The site on glutaredoxin poses a problem of mixed chemistry: aromatic and aliphatic side chains lie among charged and polar ones, across both helices and loops. A binder must fit this surface while compensating any polar group that it cuts off from water.

Target sequence: MSINSDGKPLLTGKRSPAIEEWLRKVNGYANKLLLPRFAKSAFDEFSTPAARKYFVDKKEASAGNFADLLAHSDGLIKNISDDLRALDKLIVKPNAVNGELSEDDIQLFPLLRNLTLVAGINWPSRVADYRDNMAKQTQINLLSSMAI

Starting nanobody (VHH) sequence: EVQLVESGGRLVRTGGSLRLSCAASGYTPGTEIMGWFRQAPGKEREVVAAIFGGNVLKWYADSVKGRFTISRDNAKNTVYLQMNSLKPEDTAVYYCARGLAFGQYSYDESEYDYWGQGTQVTVSS

A model of the two together, with the target as the first chain:
Amino acid sequence: MSINSDGKPLLTGKRSPAIEEWLRKVNGYANKLLLPRFAKSAFDEFSTPAARKYFVDKKEASAGNFADLLAHSDGLIKNISDDLRALDKLIVKPNAVNGELSEDDIQLFPLLRNLTLVAGINWPSRVADYRDNMAKQTQINLLSSMAI
Amino acid sequence: EVQLVESGGRLVRTGGSLRLSCAASGYTPGTEIMGWFRQAPGKEREVVAAIFGGNVLKWYADSVKGRFTISRDNAKNTVYLQMNSLKPEDTAVYYCARGLAFGQYSYDESEYDYWGQGTQVTVSS
């Protein structure tokens, strides 16, 4: 079964309850790590103070003060490092988390790519392989050069 | 400034095909989610398809799965929606939108910060 058959219903990779539960857990806190770091990134949409202020004002309403989140990241960095160790055990193939591409990969890889903005994460080897293979496959650059 | 300009909307017959284009400027391509939304008269705007990165990670609403294909050409900074087997219920204004690269929210309209002006697609019986 080929992946991304351009909208054909033949993309039938199974979703995994374990992966979906993992995603729900991590999504409960990941933005507290990601949004403040994204606001400090070199992305072109933050090239003006007004654009950055708009983003910060919008996202702090739900995530909390960005300066405080950055200052108190250590606990969440430990949490995501632990959760990545759990994910390491769940990966079936480096190019498809459940063995065949599924909607789980559509949710998982963008999250892992975004987490490369966070310095200090301990990346288990199978997770790192998946992250790197998916980055090559999708032609998406990782964000490690902007990590803080 | 991020700018998104849709084109290609027109009148087509039921069963026909159409390709929409979204020309983007003002940002570095390939680091964000791009989506297509549509709004039929009197209805809420709904997500149709989304793409993260290159042409691998794509999502489709159930109502268009198997008929529509989203794609992008990063060299041209353009996102496409190929629509096949069109039905009258596909009649809507189609919008492209750009989100930040937090993919878990690809179907949530609130995660898209920039929107095009829309292009009208009309599918006749």

All structures and binding effects here are computed, not measured. Numbering is sequential along each chain, rather than by an antibody scheme. Each trial makes one replacement in the current lead, the best design so far, which is initially the starting nanobody.

Q: Binder S110, in the CDR3 loop, has no stable contact with the target. Does S110→T make the binder bind better?

A: No, predicted binding stays about the same. Threonine finds no lasting partner either, so the replacement is not kept.

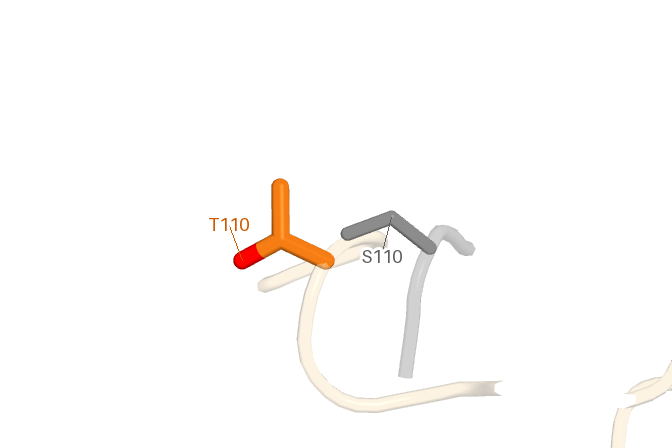
S110→T is shown with the old side chain gray and the new one orange; target residues, otherwise blue, are too distant to be drawn. Throughout, dashed lines are the polar contacts of just the one model drawn; the discussion ignores those that don't recur across predictions.

Q: Binder K58, in CDR2, forms a salt bridge with target D6. True or false: K58→S would boost affinity.

A: False; computed affinity stays level. Serine only grazes target L11 and I106. The lost bridge seems to be worth little, as is common for charges exposed to water.

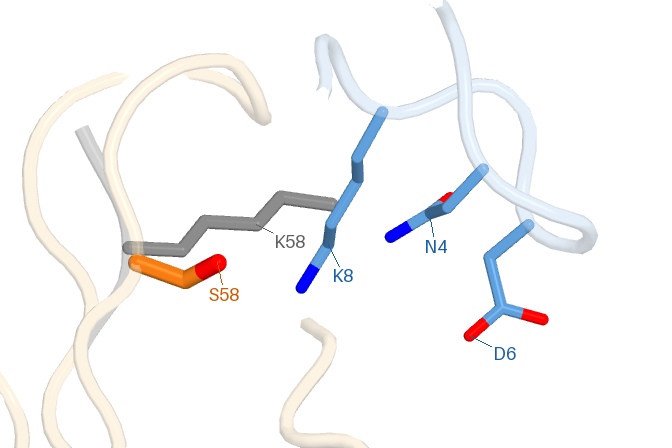
K58→S is shown with target N4, D6 and K8.

Q: Binder N55, in CDR2, has no steady target partner. Does N55→T help or harm binding?

A: Neither, really, in the prediction. Threonine brushes target D6, and the pose shifts. New binder contacts with target E45 and F46 may offset those lost with D44, F38 and N27.

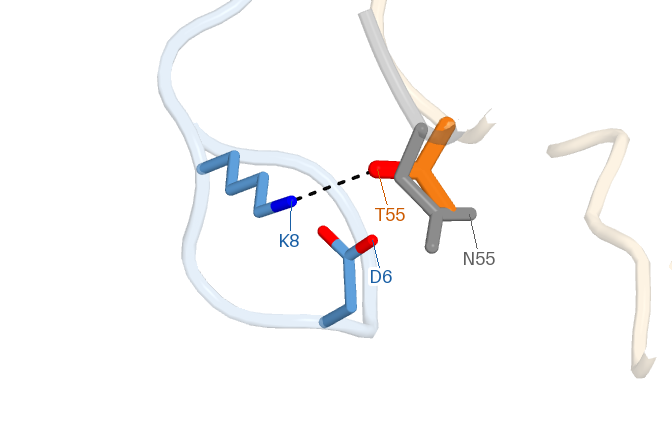
N55→T is shown with target D6 and K8.

Q: Binder V56, in CDR2, rests against target T138. Does V56→I improve binding?

A: No, modelled binding is about the same. Isoleucine leans on target Q137 instead, apparently an even trade, although hydrogen bonds to target D44 and N27 disappear elsewhere.

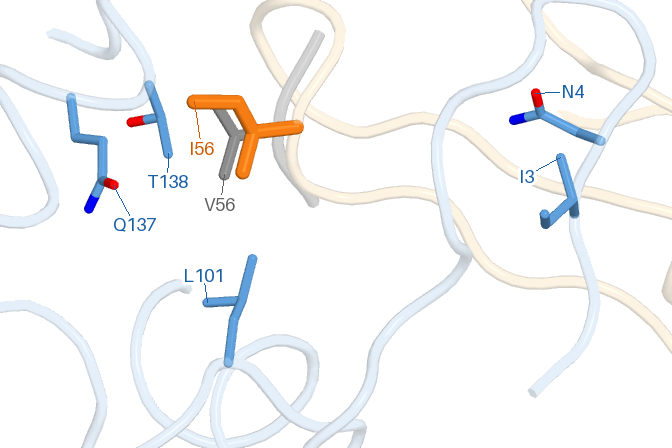
V56→I is shown with target L101, Q137 and T138.

Q: True or false: N55→I, at the binder's unengaged CDR2 asparagine, would raise affinity.

A: False; predicted affinity holds level. Isoleucine only skims target N4 and Q137, probably burying too little surface to matter. Binder V2 and Y27 gain contact with target E45, but the starting design remains the current lead.

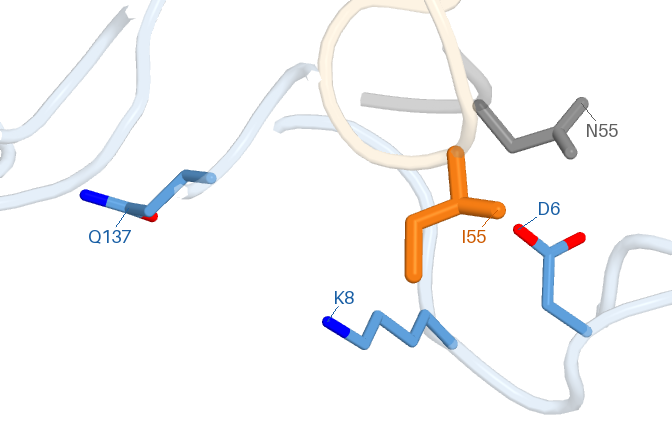
N55→I is shown with target D6, K8 and Q137.

Q: Binder L57, in CDR2, nestles among target I106, F109, P110, M134 and T138. Does L57→T help or harm?

A: It harms predicted binding. No reliable pose emerges, so the new contacts are unknown. A shorter, more polar side chain probably fills this largely hydrophobic patch poorly, and leucine stays.

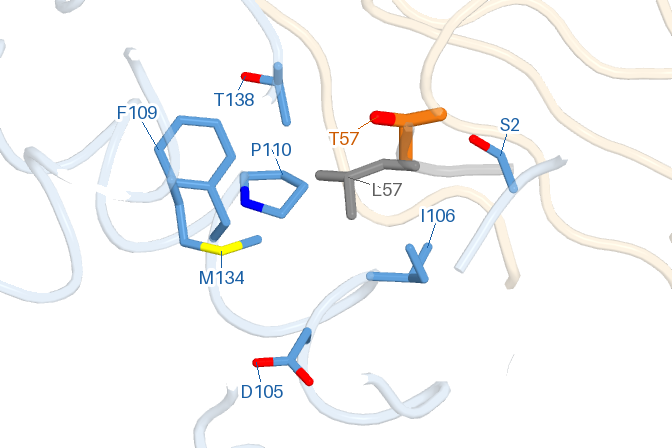
L57→T is shown with target I106, F109, P110, M134 and T138.

Q: Binder S106, in CDR3, makes no lasting target contact. Does S106→F strengthen binding?

A: Yes, predicted binding goes up, and this becomes the current lead. The ring lies against target I106, plausibly covering nonpolar surface beyond serine's reach. The pose also shifts: binder T31 gains contacts with target R113 and I140, and the backbone of binder A101 bonds to target E45, while hydrogen bonds to target D44 and N27 are lost.

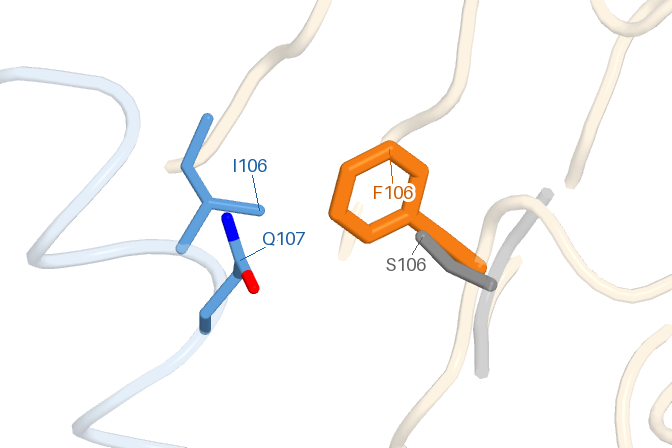
S106→F is shown with target I106 and Q107.

Q: Binder G53, in CDR2, lightly touches target T138 and I140. True or false: G53→A would boost affinity.

A: False; computed affinity goes down. The methyl group presses on target I140 and the pose moves. Despite gains elsewhere, binder G54 loses its backbone hydrogen bond to target T138, and binder F52 parts from target F109. Glycine, which stays, may let the loop sit closer.

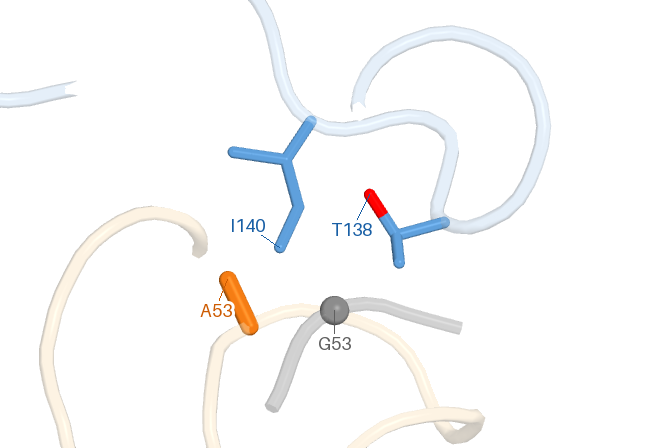
G53→A is shown with target T138 and I140.

Q: Binder L100, in CDR3, now just grazes target E45. Does L100→R help or harm?

A: It helps predicted binding and joins the current lead. Arginine lies against target E45, and its positive charge probably suits that acidic loop, though no salt bridge is seen. Binder F106 also reaches target Q107, while binder T31 loses contacts with target R113 and I140.

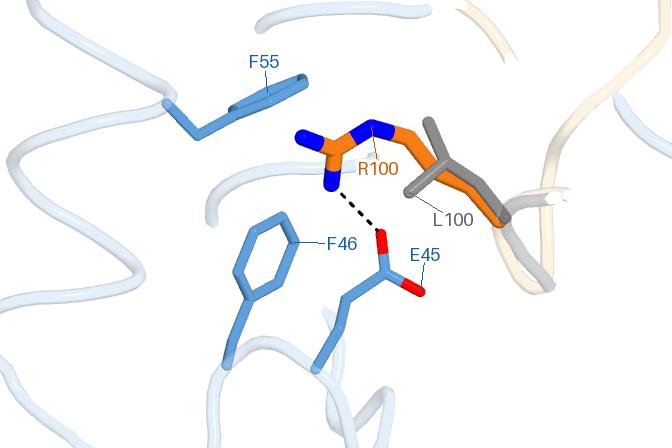
L100→R is shown with target E45, F46 and F55.

Q: Binder Y105, in CDR3, rests on target N27 and hydrogen-bonds to it. Does Y105→F improve binding?

A: Yes, modelled binding rises, and the replacement is carried forward. The ring still meets target N27 without the hydrogen bond, while binder F106 lets go of target Q107. The contacts do not explain the gain; perhaps the hydroxyl costs more to take out of water than its bond repays.

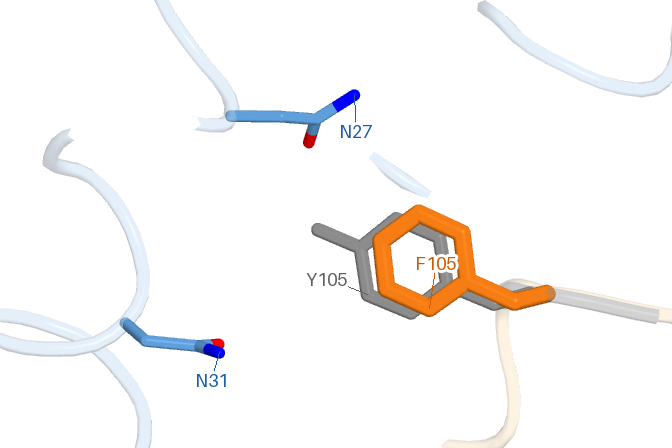
Y105→F is shown with target N27 and N31.

Q: Binder R98, in CDR3, pairs with target E45 in the starting design but has no steady target contact in the current lead. True or false: R98→M would raise affinity.

A: False; predicted affinity falls. Methionine brushes target E45 and the pose shifts, adding binder contacts there but losing some with target I106, F109 and F43. Arginine stays, and may act indirectly through its charge or by supporting the loop.

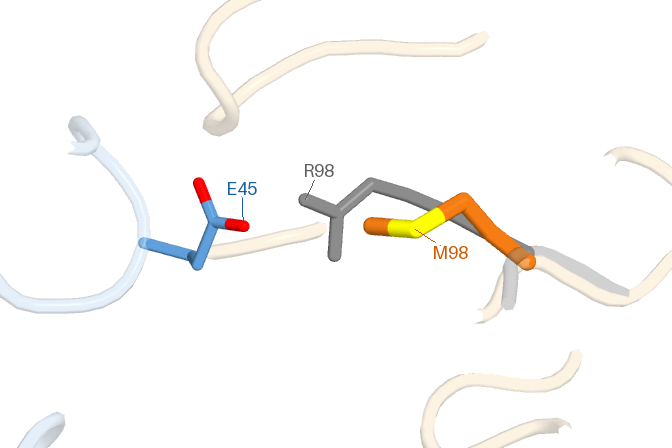
R98→M is shown with target E45, the old binder laid onto the new pose.

Q: Binder N55, in CDR2, now sits just within reach of target K8. Does N55→Y help or harm?

A: It harms computed binding and is dropped. Tyrosine makes only glancing contact with target Q139, which leaves the loss unexplained. Since threonine and isoleucine are tolerated in the starting design, the ring's bulk may be the difficulty.

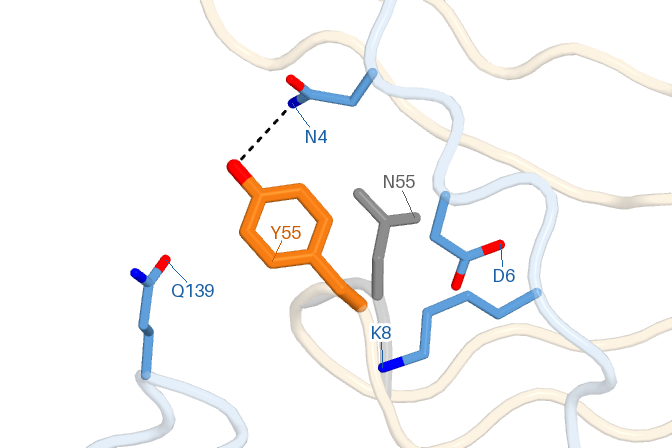
N55→Y is shown with target N4, D6, K8 and Q139.

Q: Binder Q104, in CDR3, hydrogen-bonds to target N27 and N114 and lies against P110 and L111. Does Q104→E improve binding?

A: No, it is predicted to bind worse. Glutamate keeps the packing and the bond to target N114 but loses the bond to N27. It lacks glutamine's side-chain hydrogen-bond donor, and its charge is probably costly beside nonpolar residues. Glutamine stays.

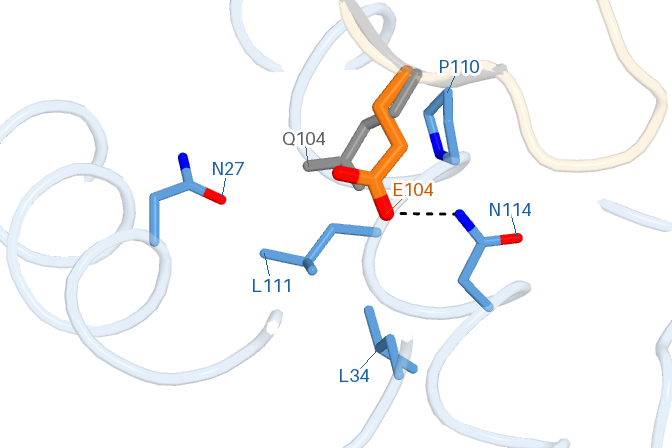
Q104→E is shown with target N27, P110, L111 and N114.

Q: Binder T31, in CDR1, now only skims target R113 and I140. True or false: T31→S would boost affinity.

A: False; expected affinity stays level. Serine settles against target I140, suggesting that threonine's methyl group adds little. The current lead is unchanged.

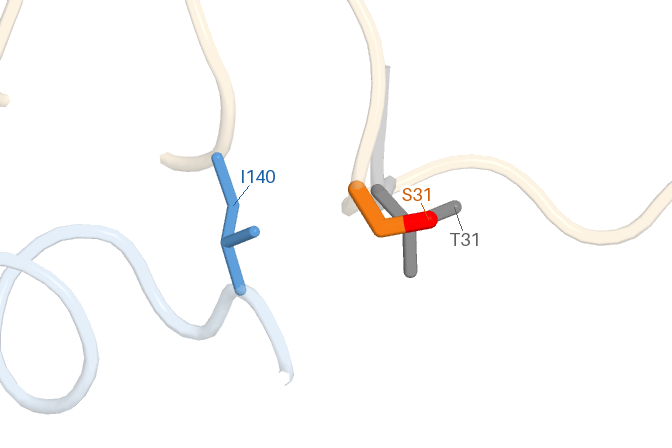
T31→S is shown with target I140.

Q: Binder F52, in CDR2, contacts target I106, F109, P110, R113 and I140. Does F52→E help or harm?

A: It harms predicted binding and is not kept. Glutamate forms a salt bridge with target R113, which apparently cannot replace the ring's broad packing. The shifted pose also breaks the backbone bond from binder G54 to target T138 and brings binder D62 near the like charge of target E103.

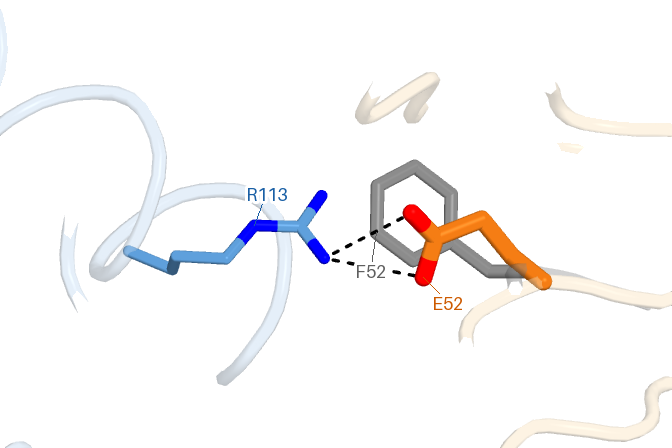
F52→E is shown with target R113, the old binder laid onto the new pose.

Q: Binder G54, in CDR2, shares a backbone hydrogen bond with target T138. Does G54→N strengthen binding?

A: No, computed binding is about the same, so glycine remains. Asparagine preserves that bond, rests on target T138 and adds a hydrogen bond to Q139, which may merely replace one with water.

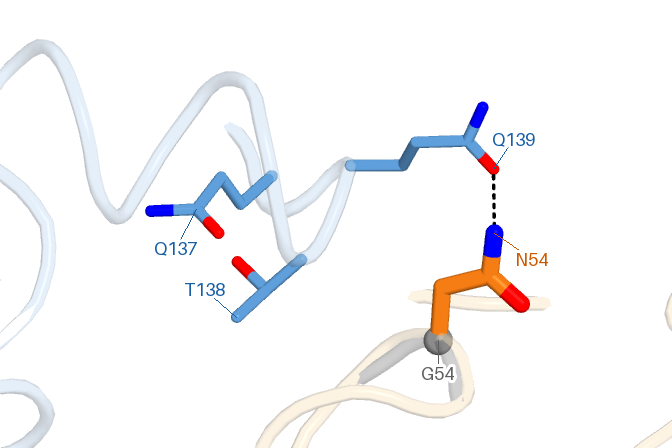
G54→N is shown with target Q137, T138 and Q139.

Q: The CDR2 ring of binder F52 still spans target I106, F109, P110, R113 and I140. True or false: F52→Q would raise affinity.

A: False; predicted affinity drops sharply. Glutamine retains only target I140, and binder L57 loses target F109, although binder V56 gains T138. Both polar replacements point to a need for hydrophobic bulk, with glutamate's salt bridge perhaps softening its loss.

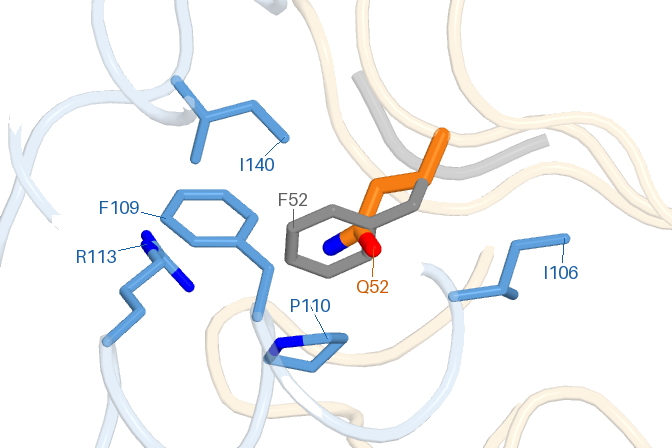
F52→Q is shown with target I106, F109, P110, R113 and I140.

The best design overall carries S106→F, L100→R and Y105→F. It is predicted to bind far better than the start, with a confidently modelled interface.

Final sequence: EVQLVESGGRLVRTGGSLRLSCAASGYTPGTEIMGWFRQAPGKEREVVAAIFGGNVLKWYADSVKGRFTISRDNAKNTVYLQMNSLKPEDTAVYYCARGRAFGQFFYDESEYDYWGQGTQVTVSS

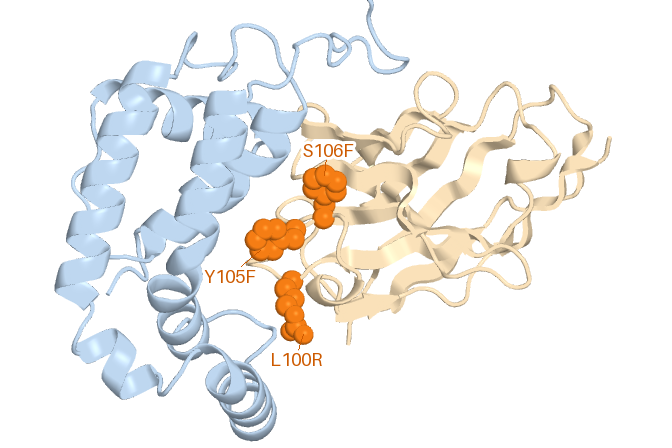
The final complex is shown with the target pale blue, the binder pale orange and the side chains that differ from the start as orange spheres.

The predictions favor a binder that covers the target's hydrophobic patch around I106, F109 and P110 with large nonpolar side chains: F52 and L57 in CDR2, joined at target I106 by binder W59 and F106. They also favor glycine at binder position 53, next to the backbone bond from position 54 to target T138. Binder K65 pairs with target E103 in the model, though no trial tests it.

In CDR3, the predictions favor arginine at 98 and 100, a neutral amide at 104 to bridge target N27 and N114, and phenylalanine over tyrosine at 105. Binder A101 and F102, also untested, supply backbone hydrogen bonds, and the F102 ring meets target F38, F43, F46 and F55.

The replacements tried at binder positions 31, 54, 56, 58 and 110 make little predicted difference. The choices to avoid, by these predictions, are polar side chains at 52 or 57, added bulk at 53, tyrosine at 55, methionine at 98 and a negative charge at 104.